# Designing a Minibinder for an Archaeal DUF5615 Protein

A proline, its side chain looped back onto its own backbone, sits in a strand beside a helix at this site on our target, an archaeal DUF5615 domain-containing protein.

Target: MEERFLLDENVPVSIIEFLRRKGFQARRVTEAAGRGVSNGHVVDLAARSGEVILTLDSDFLIPRFNQTTKVIVVDVHPRTPPVVTQLLERYLEDCLSLLKTTKVVRVTKTGPILAENQ

Starting binder: MSPEEVKKKLMKQNRILHEYIEEKEENKDDPKELKKLKKKYMKELKKVLNKVDKELAKLVKRIGKNNKEAKGLKEMFKVIMKRYKKLA

Every structure and binding outcome here is a computed prediction, with nothing measured in an assay.

That proline is P112. The 88-residue binder lays its first helix along target strand P112–L114, and its third against the target helix bearing D94, S97, L98, K100 and T101. Below, residues numbered above 88 are the target's and the rest are the binder's. Each design is built on and compared with the best so far, called the reference.

## 1. N14Y and K82R

Would the N14Y, K82R variant bind better or worse than the starting binder?

Prediction: Better, and it becomes the reference.

On the first helix, Y14 keeps asparagine's hydrogen bond to the P112 backbone, loses the one to L114, and packs against both residues. On the third, R82 preserves the salt bridge to D94. The ring plausibly covers more nonpolar surface, but either substitution could be responsible.

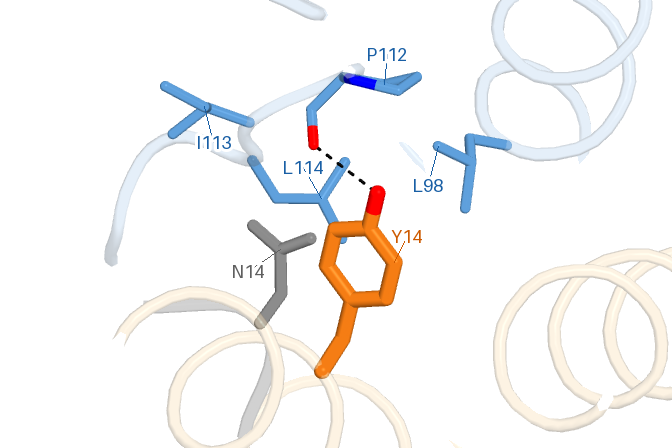
N14Y beside L98, P112 and L114, with the old side chain gray, the new one orange and target residues blue. The close-ups each come from a single predicted structure, whose polar contacts are dashed; some don't hold up in repeat predictions, and the text doesn't count them.

## 2. G72L and V79L

Suppose we introduce G72L and V79L. What happens to binding?

Prediction: It probably weakens greatly.

In the third helix, L72 reaches K100, which glycine only grazes, while L79 meets D94 and L98 as valine does. The added bulk may fit poorly between the helices, though the contacts show no clear cause.

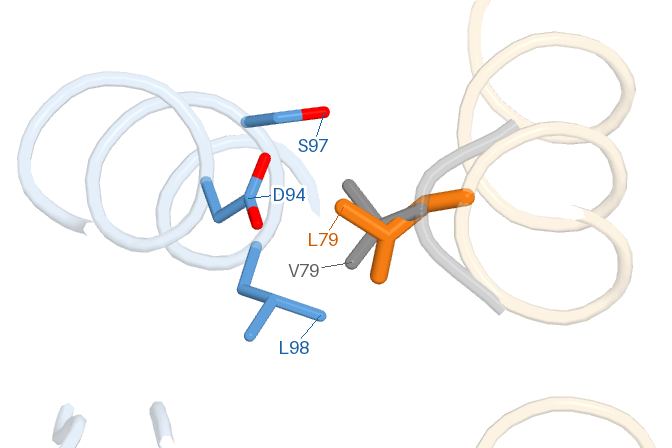
V79L beside target D94, S97 and L98.

## 3. R15Q and V79I

Can you tell whether R15Q with V79I makes a weaker binder?

Prediction: Yes, far weaker.

Q15 gives up the first-helix arginine's marginal contact with E116, and I79 keeps valine's partners. Losing a positive charge near E116 could matter, as could enlarging position 79 again.

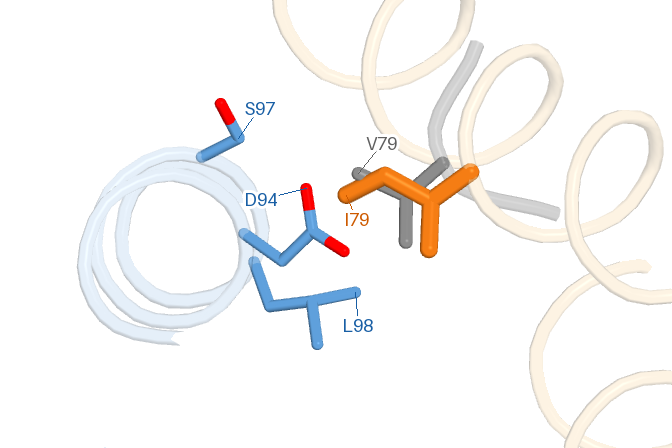
V79I beside target D94, S97 and L98.

## 4. H18M and E75F

Does a design with H18M and E75F bind better or worse than the reference?

Prediction: Far worse.

In the reference, first-helix H18 hydrogen-bonds to T110 and rests on I113, while third-helix E75 hydrogen-bonds to S97 and pairs with K100. Neither replacement suits those polar roles, but the variant cannot be placed reliably, so its contacts are unknown.

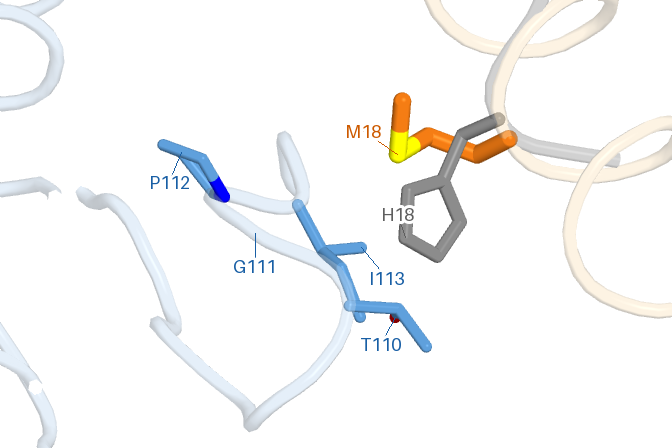
H18M, overlaid on the reference pose, near target T110 through I113.

## 5. K7A and E75P

What happens to binding if we make K7A and E75P?

Prediction: It likely weakens.

Early in the first helix, A7 loses lysine's hydrogen bonds to the T101 and Q118 backbones. P75 still touches S97 and K100, but without the hydrogen bond or salt bridge. Proline, lacking a backbone NH, may also strain the helix.

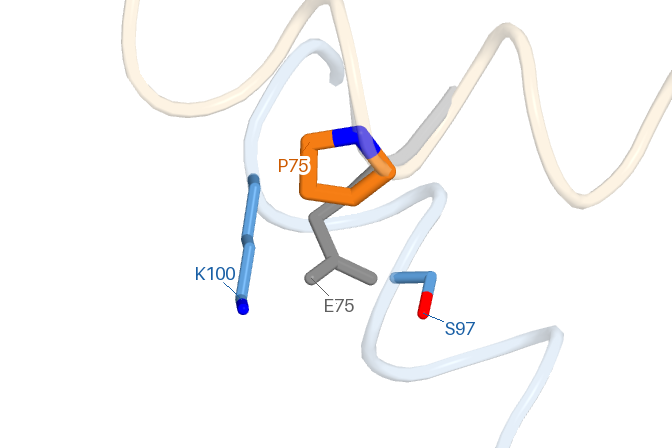
E75P beside target S97 and K100.

## 6. I21V and E75A

Do I21V and E75A weaken the binder?

Prediction: No, it is about equivalent, and the reference stays.

First-helix V21 touches T110 as isoleucine does. A75 retains only packing against S97, which suggests that glutamate's hydrogen bond and salt bridge are dispensable. Exposed polar contacts often add little because water competes for them.

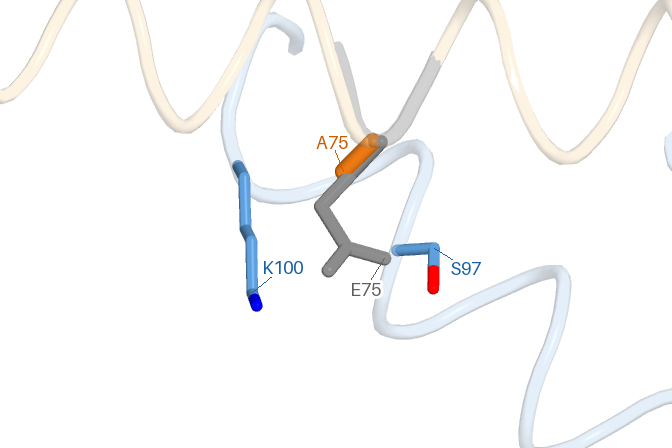
E75A beside target S97 and K100.

## 7. H18F and L73Y

Would H18F with L73Y bind better or worse?

Prediction: Neither; about the same, so we keep the reference.

F18 trades the T110 hydrogen bond for packing along T110 through I113, while I21 loses its T110 contact. Third-helix Y73 meets T101 as leucine does. One flat ring can apparently stand in for another at 18.

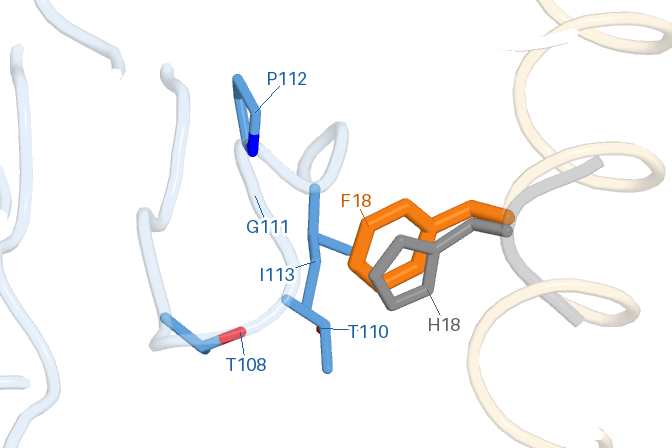
H18F beside target T110, G111, P112 and I113.

## 8. E75K and R83K

Suppose the third helix receives E75K and R83K. How does binding respond?

Prediction: It probably falls sharply.

K75 loses the S97 hydrogen bond and replaces the K100 salt bridge with a meeting of like charges. K83 still bonds to the T110 and P112 backbones. Repulsion may be the cause, or lysine may imitate arginine's broad guanidinium group poorly.

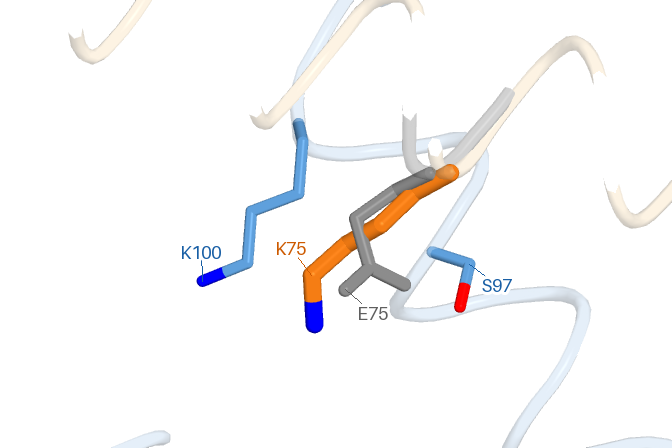
E75K beside target S97 and K100.

## 9. M11L and E22S

Is the binder weaker with M11L and E22S in its first helix?

Prediction: Yes, weaker.

M11 lies against T102 and Q118, whereas the shorter, branched L11 only brushes L114. S22 drops faint contacts with T110 and I113. Lost reach at 11 seems the likelier explanation, though it is not isolated.

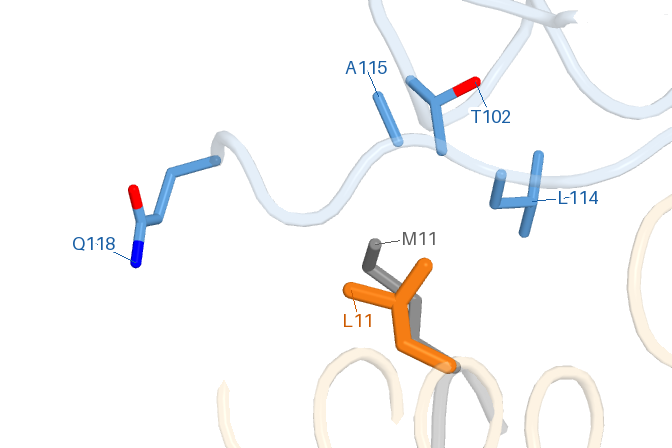
M11L among target T102, L114 and Q118.

## 10. E75I and R83E

Would E75I with R83E bind better or worse than the reference?

Prediction: Far worse.

No trustworthy complex emerges to inspect. However, R83 donates hydrogen bonds to the T110 and P112 backbones, which a charged glutamate cannot do. Since alanine is tolerated at 75, suspicion falls on R83E, although isoleucine's bulk may contribute.

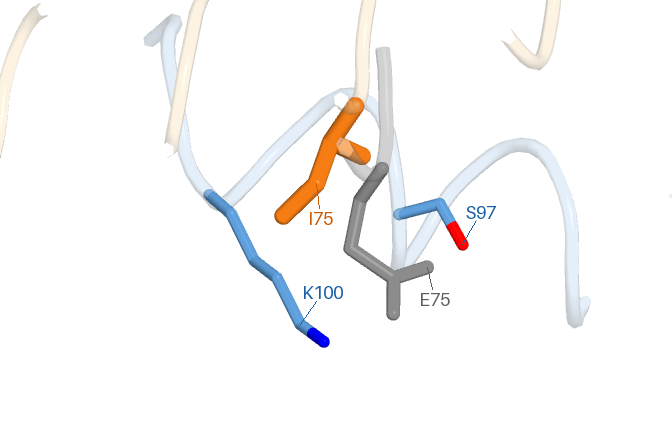
E75I beside target S97 and K100.

## 11. M11K and M76L

Imagine introducing M11K and M76L. What becomes of binding?

Prediction: It likely improves, and this design becomes the reference.

K11 exchanges methionine's T102 and Q118 contacts for packing on T101 and L114, a hydrogen bond to the T101 backbone and a salt bridge with E116. Its long stem and charged tip seem suited to this mixed surface. On the third helix, position 76 shifts from L98 to T101, while Y14 gains L98 and E75 loses its salt bridge. The credit belongs to the pair.

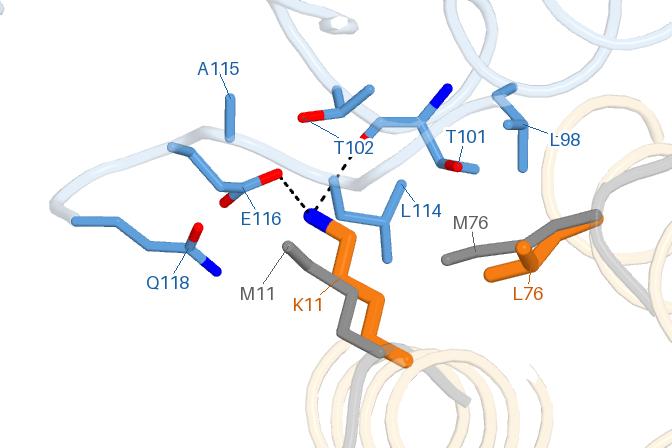
M11K and M76L among target L98, T101, L114 and E116.

## 12. H18R and L76G

Would you say H18R and L76G weaken this new reference?

Prediction: Yes, severely.

H18 had covered T110, G111 and I113, and L76 had met T101; the variant's placement is too uncertain to compare. Glycine removes a packing side chain and tends to loosen helices, and arginine may fit poorly where a ring sat.

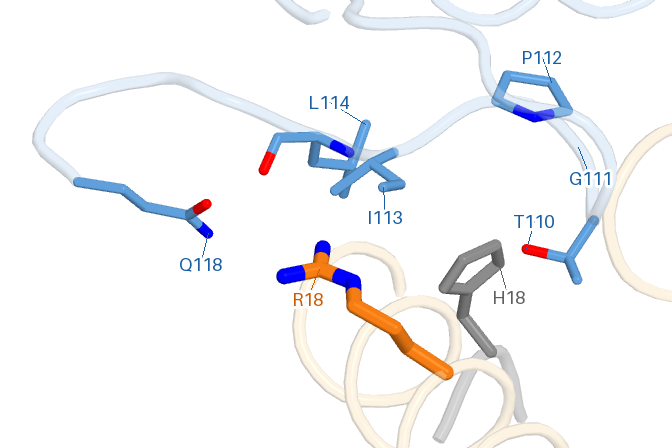
H18R, overlaid on the reference pose, near target T110 through L114.

## 13. V52L and E75D

Is binding better or worse with V52L and E75D?

Prediction: Much the same, and the reference stands.

Position 52, on the second helix, makes no lasting target contact with either side chain. D75 leaves S97 but forms a salt bridge with K100, perhaps an even trade.

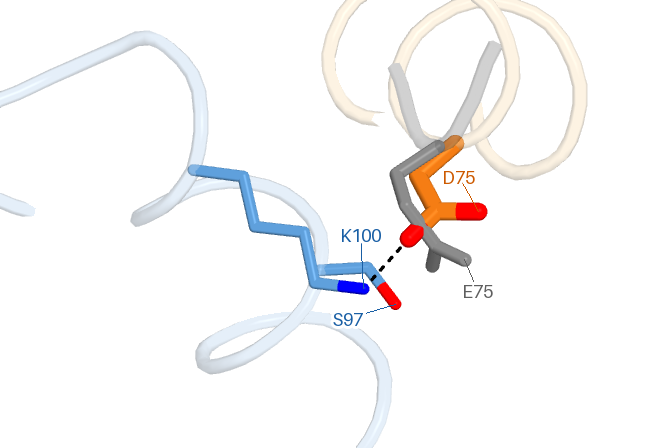
E75D beside target S97 and K100.

## 14. S2T and E25D

Suppose we make S2T and E25D. What happens to binding?

Prediction: Probably little change, so neither is kept.

Loop position 2 stays clear of the target. First-helix D25 keeps glutamate's T110 contact and adds a salt bridge to K109, so a new ion pair need not bring a predicted gain.

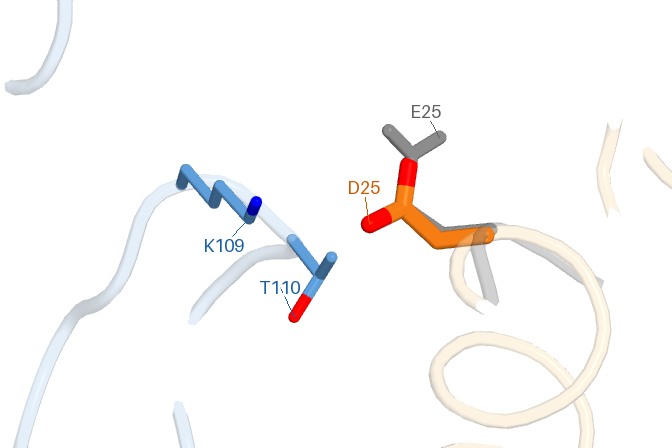
E25D beside target K109 and T110.

## 15. E75D and L87V

Does E75D make a weaker binder when paired with L87V?

Prediction: Not weaker, just equivalent, leaving the reference in place.

D75 again swaps S97 for a salt bridge with K100. Near the third helix's end, neither leucine nor valine at 87 steadily engages the target.

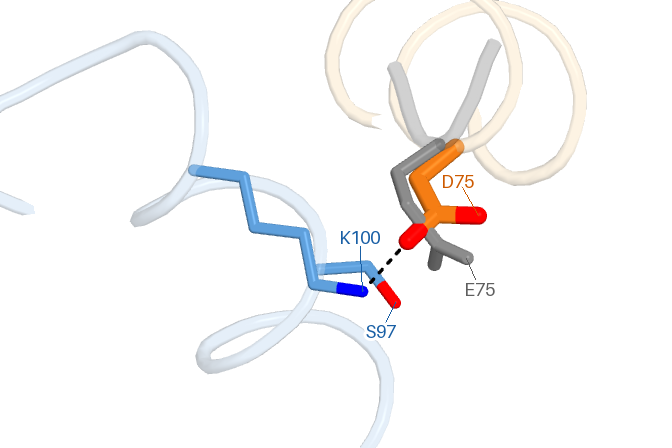
E75D next to target S97 and K100.

## 16. Y14L and R82K

Would Y14L with R82K bind better or worse than the reference?

Prediction: Far worse.

Y14 spans L98, P112 and L114 and bonds to the P112 backbone; L14 holds only L114. R82 here pairs with both E93 and D94, but K82 only with D94. K11 also loses T101. This echoes the first design, again without separating positions 14 and 82.

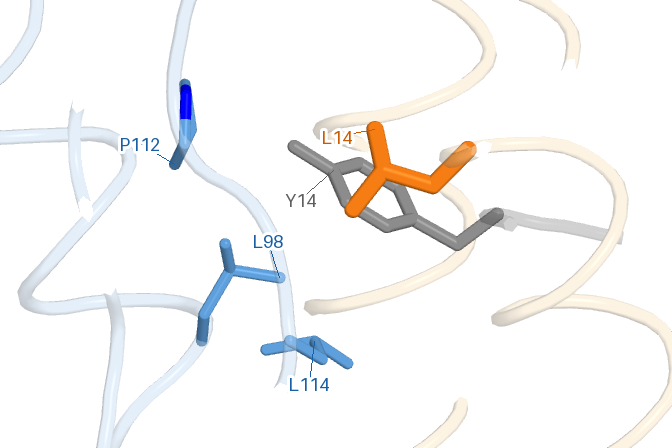
Y14L among target L98, P112 and L114.

## What does this target want?

The best is design 11, carrying M11K, N14Y, M76L and K82R. It has a confidently modelled interface and is predicted to bind far better than the start.

Final binder: MSPEEVKKKLKKQYRILHEYIEEKEENKDDPKELKKLKKKYMKELKKVLNKVDKELAKLVKRIGKNNKEAKGLKELFKVIMRRYKKLA

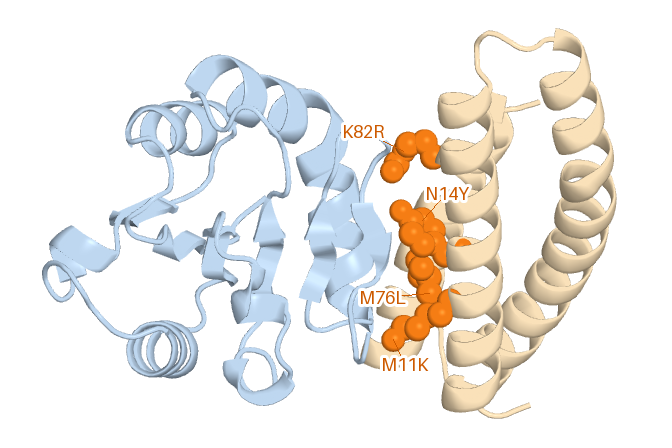
The final complex, with the target pale blue, the binder pale orange and substituted side chains as orange spheres.

On the binder's first helix, the predictions favor tyrosine at 14 across L98, P112 and L114, lysine at 11 reaching T101 and E116, and a ring at 18 over T110 and I113. On the third, they favor leucine at 76, compact valine at 79, and arginines at 82 and 83, facing the acidic E93–D94 pair and the backbone near T110 respectively. Because substitutions come in pairs, each preference is an inference.

Position 75 accepts glutamate, aspartate or alanine, and an added salt bridge at 25 brings no evident benefit. The predictions disfavor designs that enlarge 72 or 79, replace R83, remove the ring at 14 or 18, or shorten 7, 11 or 15. They also weigh against designs with glycine at 76, or with proline, lysine or a bulky hydrophobic side chain at 75.